The target is thioredoxin 1 from Pirellulaceae.

Target sequence: MSSPQLTHETYADFVASNPFAVVHCWAVWNGYDHQMRSALADQMPHFPQIAFAEFDVDPPDHHDICRELNVHGPPFLALYRDGVLVTSRVGLMDRADLRAFLDGLLNPAA

Starting antibody Fv, numbered sequentially along each chain: VH: EVQLVQSGAEVKKPGASVKVSCKASGYTFTYSSIHWVRQAPGQGLEWIGGINLLNGNIVYRRKFQGRVTMTADTSTSTVYMELSSLRSEDTAVYYCARYVSLSGFDVWGQGTLVTVSS VL: DVQVTQSPSSLSASVGDRVTITCRSSQSIYVVLRRRSLSWYLHKPGKAPQLLIYEVSKRASGVPDRFSGSGSGTDFTLTISSLQPEDFATYYCMQRHRRSWTFGQGTKVEIK

Computed backbone of the complex, before any changes:
């Protein structure tokens, strides 16, 4: 099942409704987002506790959220716990780094 | 023209079940949450639960856990609420409502009167 | 287990009066993406509730300027600056706390 696409209207409810959420902010003009999407899809089965979604940075009505997150550019990941942003990161990660990054969402003591 | 249209009034005996439908139109159904709220005679508004159609998550108010079931049919853009083991105090008008953003129920169905009497 | 209490339970007022209704929560307001999850509704017998205010202070589409919301922390208010004949109704606040939605008990505004 593919990750849902969020809009400016659905974003807040999505992150508030899930104990753990990860949002991939992407753009059609950014080729690295294909690699990030593939890497996330590869990791999803290992993280059934995490709700994954995507958020297009290009639509004008999405720009307020992008500004709030300080999205400097895609690919960008935002990690949430009960609707609270706990960390974010710009740029590609290799698979080991991505896995550790996602593990950190579930295991905050680390 | 966003609309929520509910099924008609129901009269039930204690111990029975009722299933109320809520058909959505005028927006992208799967990018929404639909919640159910009731008002018994002389009482205020009471939240029952909701279904997030984006990810399939369902939440029920603890008071109704075990007696309420919410389902959706994306092919018809319809949400259902089924309340079982009905009692006279379940007599109320039942509303479905669309939840947008964190802030509010912006579109409401017309309400469905459910009367539970012997 | 969040409790939401409105006051007063009812009030009598005349057309043109300024009306203030309060909403108090047992917990501080839930905030996501800097958005505060408190809303106000108008409800008349035989009609569906109508959203008036969302995110504490933002008016819903088509809602007149005479309606305003304010507050912070646990205490919030709805103000009607000059009551009109169509404003006699019951008013509810509602707060979302994570995965729980709670209405206040309601405030009935009656003609004096």

All structures and binding outcomes here are computer predictions, not measurements.

Problem: VH Y31N shrinks a CDR-H1 tyrosine in the starting design, which has no reliable pose to show its contacts. Is this variant predicted to bind less well than the start?

Solution: No, better binding is predicted, and this variant becomes the running best. VH Asn31 rests against target Thr10. The smaller side chain may fit more easily there.

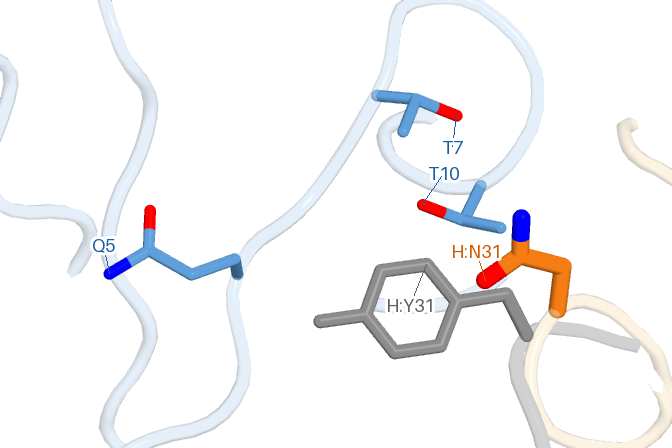
VH Y31N near target Gln5, Thr7 and Thr10, with the old side chain gray, the new one orange and target residues blue. Here and below, any dashes link polar atoms that lie close in one sampled model; only those that persist from model to model count as bonds in the text.

Problem: VH Ser101 in CDR-H3 shares a backbone-to-backbone hydrogen bond with target Glu9. Is predicted binding enhanced by S101G?

Solution: Yes, predicted binding is enhanced, and the swap is kept. The bond persists, although VL Val32 loses contact with target Ala16. The contacts do not explain the gain; glycine's flexibility may ease the loop's fit.

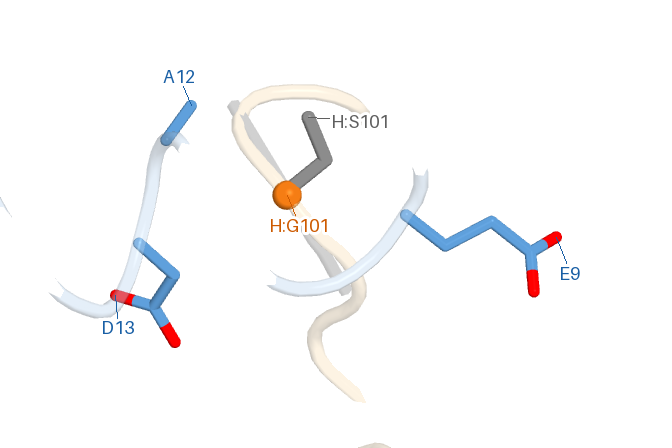
VH S101G beside target Glu9, Ala12 and Asp13.

Problem: VL Arg99 in CDR-L3 lies against target Ser17 and Pro19 and forms a salt bridge with Asp82. Rate R99Y as positive, negative or null for predicted affinity.

Solution: Strongly negative, by prediction. The variant cannot be placed reliably on the target, plausibly because tyrosine cannot replace the salt bridge.

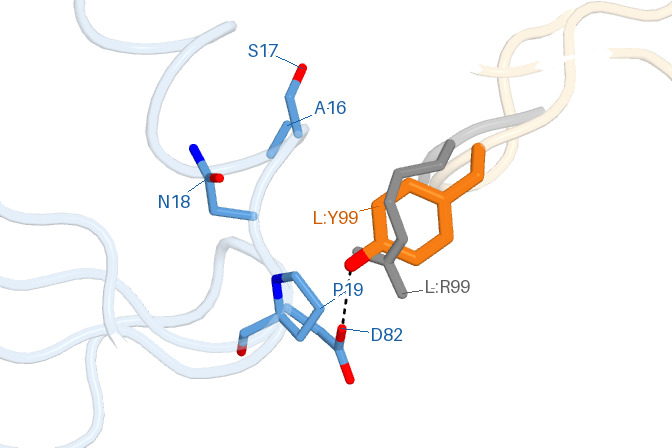
VL R99Y with target Ser17, Pro19 and Asp82.

Problem: VH Asn55 in CDR-H2 only grazes target Phe14 and Asn18. Can N55F be regarded as beneficial for engaging the target?

Solution: Yes, it is predicted to be highly beneficial, and it joins the running best. The ring packs against target Pro4, Asp13, Phe14 and Ser17. New hydrogen bonds link VH Asn52 to target Asp13 and VH Asn57 to the backbone of target Ser17. The ring probably fills a partly nonpolar patch and steadies the loop.

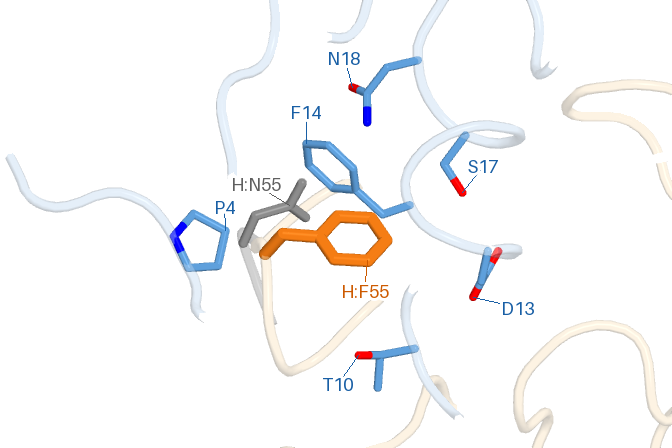
VH N55F among target Pro4, Asp13, Phe14 and Ser17.

Problem: VL Tyr30 in CDR-L1 touches target Ala16 and hydrogen-bonds to the backbone of Asp82. Is the Y30L variant predicted to bind less well than the running best?

Solution: Yes, weaker binding is predicted. Leucine still meets target Ala16, but the hydrogen bond disappears and VL Leu33 parts from target Ala12. Nonpolar contact alone seems insufficient here.

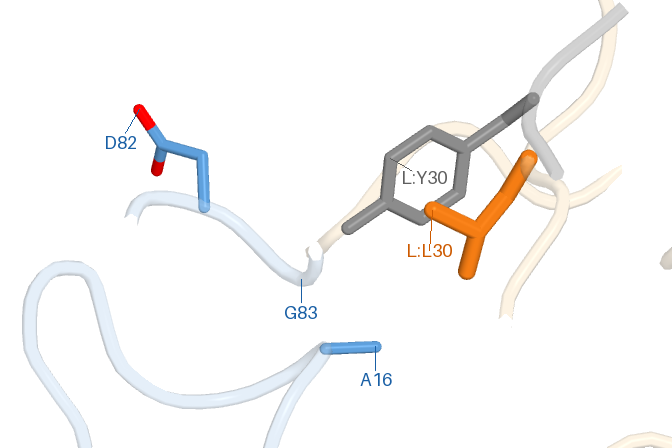
VL Y30L near target Ala16, Asp82 and Gly83.

Problem: VH Val100 in CDR-H3 sits against target Glu9. Is modelled binding enhanced by V100I?

Solution: No, predicted binding is essentially unaltered, so valine stays. Isoleucine makes the same contact, and its extra carbon apparently adds nothing useful.

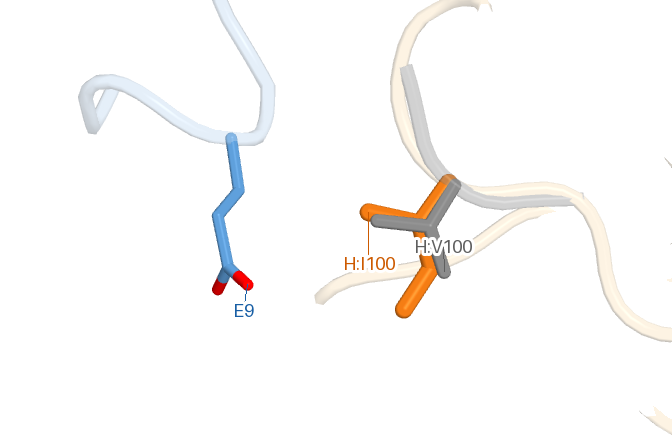
VH V100I beside target Glu9.

Problem: VL Leu33 in CDR-L1 nestles against target Tyr11, Ala12 and Glu68. Rate L33F as positive, negative or null for computed affinity.

Solution: Strongly negative in the prediction. Phenylalanine keeps those partners and adds target Ile65 and Leu69. However, VH Asn52 loses its hydrogen bond to target Asp13, VH Phe55 leaves target Pro4, and VL Arg96 leaves target Ala16. The bulkier ring may shift the whole Fv, gaining locally at a cost elsewhere.

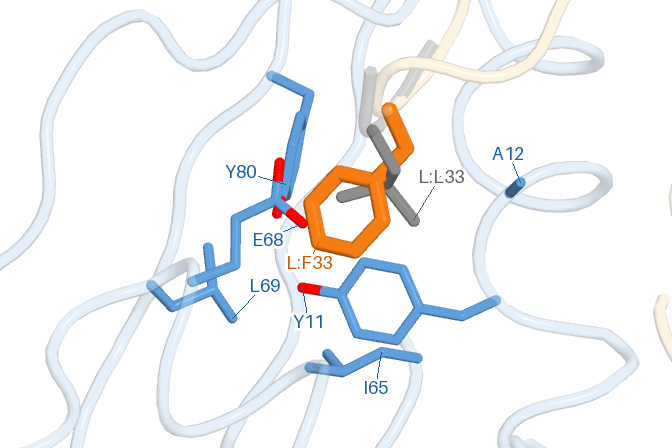
VL L33F among target Tyr11, Ala12, Ile65, Glu68 and Leu69.

Problem: VL Arg96 in CDR-L3 forms a salt bridge with target Asp13, touches Ala16 and hydrogen-bonds to Ser17. Can R96Q be regarded as beneficial?

Solution: No, it is predicted to be highly detrimental, and no dependable pose emerges. Glutamine can form hydrogen bonds, but it lacks the charge and reach that seem to suit this target helix.

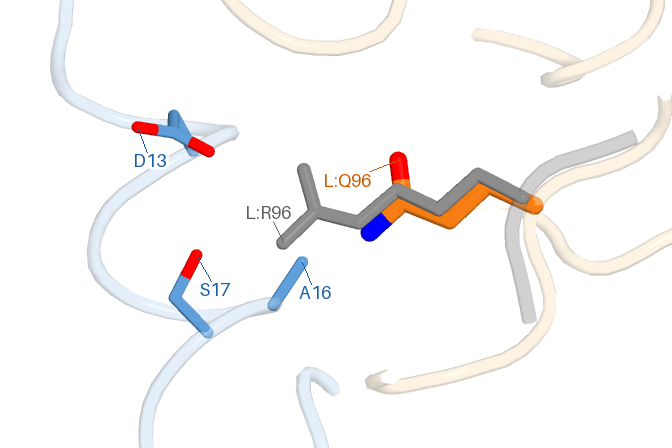
VL R96Q with target Asp13, Ala16 and Ser17.

Problem: VH Leu54 in CDR-H2 contacts target Pro4 and Thr10. Is weaker binding predicted for the L54I variant than for the running best?

Solution: Yes, weaker binding is expected. Isoleucine retains only target Thr10, while neighboring VH Phe55 gains target Leu6 but loses Pro4, Asp13 and Ser17. Branching closer to the backbone probably nudges that ring out of place.

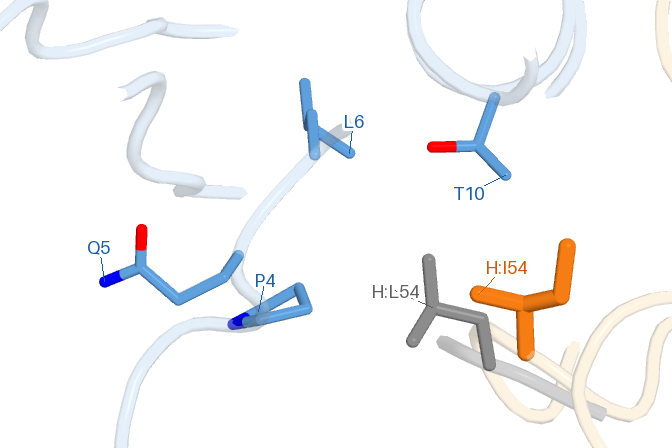
VH L54I near target Pro4, Leu6 and Thr10.

Problem: VL R99K keeps a positive charge where arginine pairs with target Asp82 and touches Ser17 and Pro19. Is computed binding enhanced by this variant?

Solution: No, predicted binding is greatly diminished. Lysine makes no salt bridge and merely brushes target Ser17 and Pro19. Packing is also lost between VH Phe55 and target Pro4, VL Leu33 and target Glu68, and VL Arg96 and target Ala16. Together with R99Y, this suggests that arginine's length and flat guanidinium group matter beyond its charge.

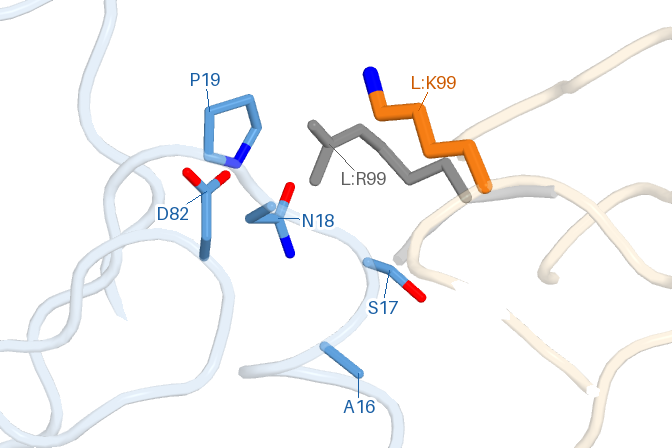
VL R99K with target Ser17, Pro19 and Asp82.

Problem: VL R96Y puts a hydroxyl-bearing ring where arginine engages target Asp13, Ala16 and Ser17. Rate it as positive, negative or null for predicted affinity.

Solution: Strongly negative, as computed, with no trustworthy pose. A hydroxyl is probably a poor substitute for a positive charge beside target Asp13.

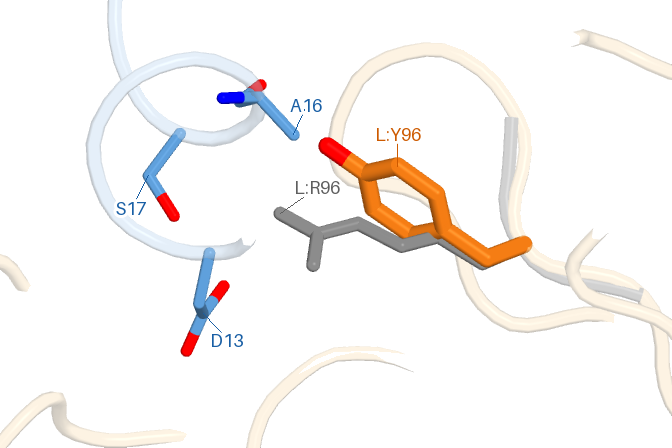
VL R96Y laid onto the running best's pose, beside target Asp13, Ala16 and Ser17.

Problem: VL R96F offers a wholly nonpolar ring to those same target residues. Can it be regarded as beneficial?

Solution: No, it is expected to be very detrimental. The Fv's placement is uncertain. Phenylalanine can supply neither the salt bridge nor the side-chain hydrogen bond, and bulk apparently does not compensate.

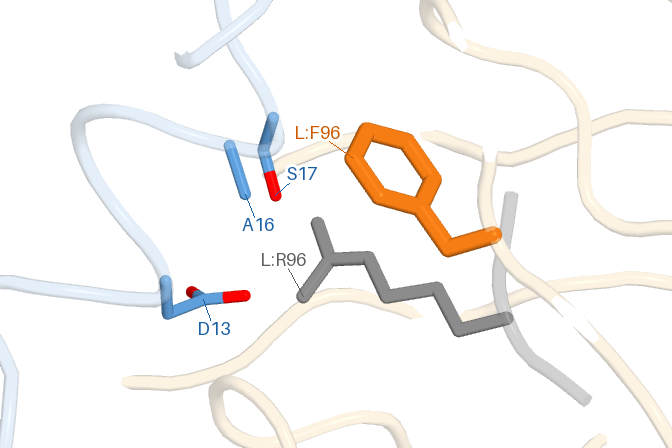
VL R96F near target Asp13, Ala16 and Ser17.

Problem: VL R96N puts a short amide in place of the arginine that reaches target Asp13 and Ser17. Is this variant expected to bind less well than the running best?

Solution: Yes, much weaker binding is predicted, and no convincing pose is found. Every replacement tried here is neutral, which points to the salt bridge, although these swaps do not separate charge from shape.

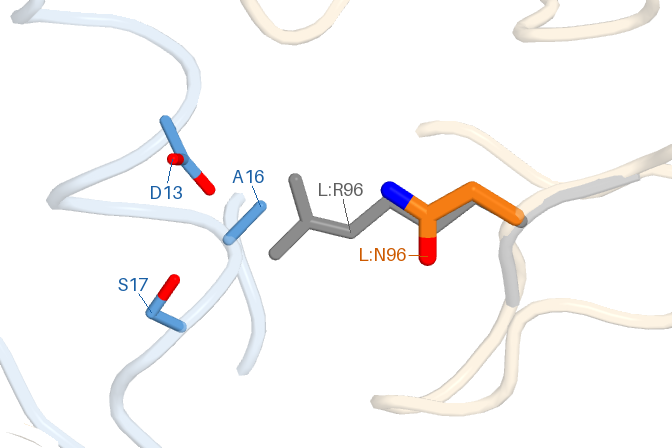
VL R96N laid onto the running best's pose, beside target Asp13, Ala16 and Ser17.

Problem: VH Tyr99 in CDR-H3 leans on target Asp13. Is predicted binding enhanced by Y99N?

Solution: No, modelled binding is diminished. Asparagine scarcely reaches target Asp13, VH Phe55 loses target Pro4, and VL Arg96 loses target Ala16. The large ring probably helps brace the surrounding interface.

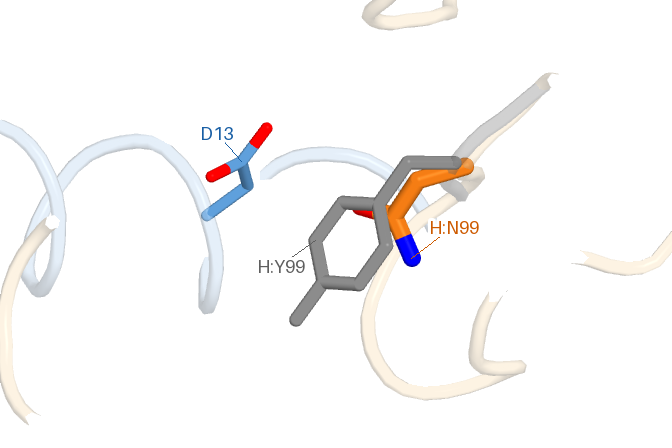
VH Y99N beside target Asp13.

Problem: VL Arg35 in CDR-L1 makes only glancing contact with target Ala12. Rate R35M as positive, negative or null for modelled affinity.

Solution: Strongly negative, by prediction, and the pose becomes unreliable. So slight a contact does not explain this. The arginine might support the loop's shape or complement the acidic target surface.

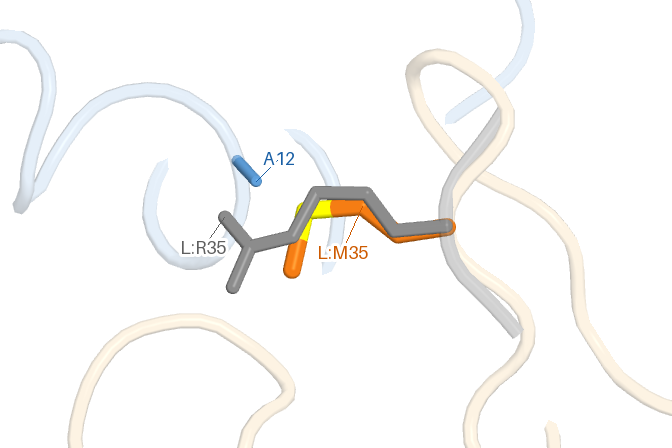
VL R35M near target Ala12.

Problem: VL L33N puts a polar side chain where leucine packs against target Tyr11, Ala12 and Glu68. Can it be regarded as beneficial?

Solution: No, it is predicted to be highly detrimental. Asparagine only skims those residues, and target Ala16 gains contact with VL Val32 but loses VL Arg96. Alongside L33F, this suggests a need for a nonpolar side chain of moderate size.

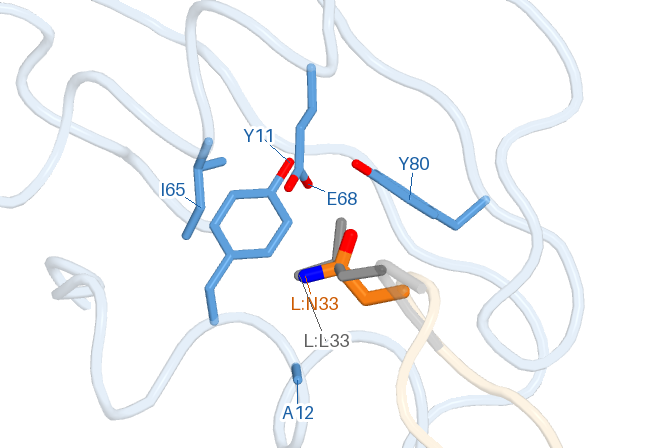
VL L33N among target Tyr11, Ala12 and Glu68.

The best design overall carries VH Y31N+N55F+S101G, with VL unchanged. It has a confidently modelled interface and is predicted to bind far better than the start.

Final sequence: VH: EVQLVQSGAEVKKPGASVKVSCKASGYTFTNSSIHWVRQAPGQGLEWIGGINLLFGNIVYRRKFQGRVTMTADTSTSTVYMELSSLRSEDTAVYYCARYVGLSGFDVWGQGTLVTVSS VL: DVQVTQSPSSLSASVGDRVTITCRSSQSIYVVLRRRSLSWYLHKPGKAPQLLIYEVSKRASGVPDRFSGSGSGTDFTLTISSLQPEDFATYYCMQRHRRSWTFGQGTKVEIK

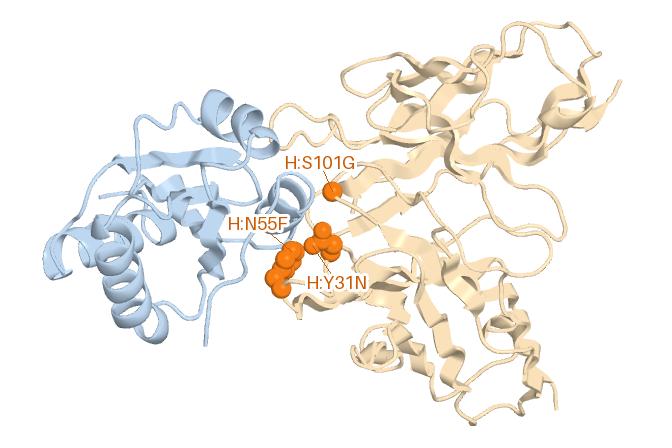
The final complex, with the target pale blue, the binder pale orange and side chains that differ from the start as orange spheres.

The predictions favor a binder that covers the target's Thr10 to Ser17 helix and meets the acidic residues in and around it with arginines. VL Arg96 pairs with target Asp13 and VL Arg99 with target Asp82, and neither tolerates any replacement tried. VL Arg34 and Arg98 add salt bridges to target Glu68 and Asp82 respectively, though no swap tests them.

For packing, they favor phenylalanine at VH 55 against target Pro4 and Phe14, leucines at VH 54 and VL 33, and tyrosines at VH 99 and VL 30, the latter also supplying a hydrogen bond. Smaller residues are preferred at VH 31 (asparagine) and VH 101 (glycine), while VH 100 accepts valine or isoleucine.

They argue against neutral residues at VL 96, tyrosine or even lysine at VL 99, a bulky or polar residue at VL 33, and isoleucine at VH 54. They also favor keeping VL Arg35, however little it appears to touch.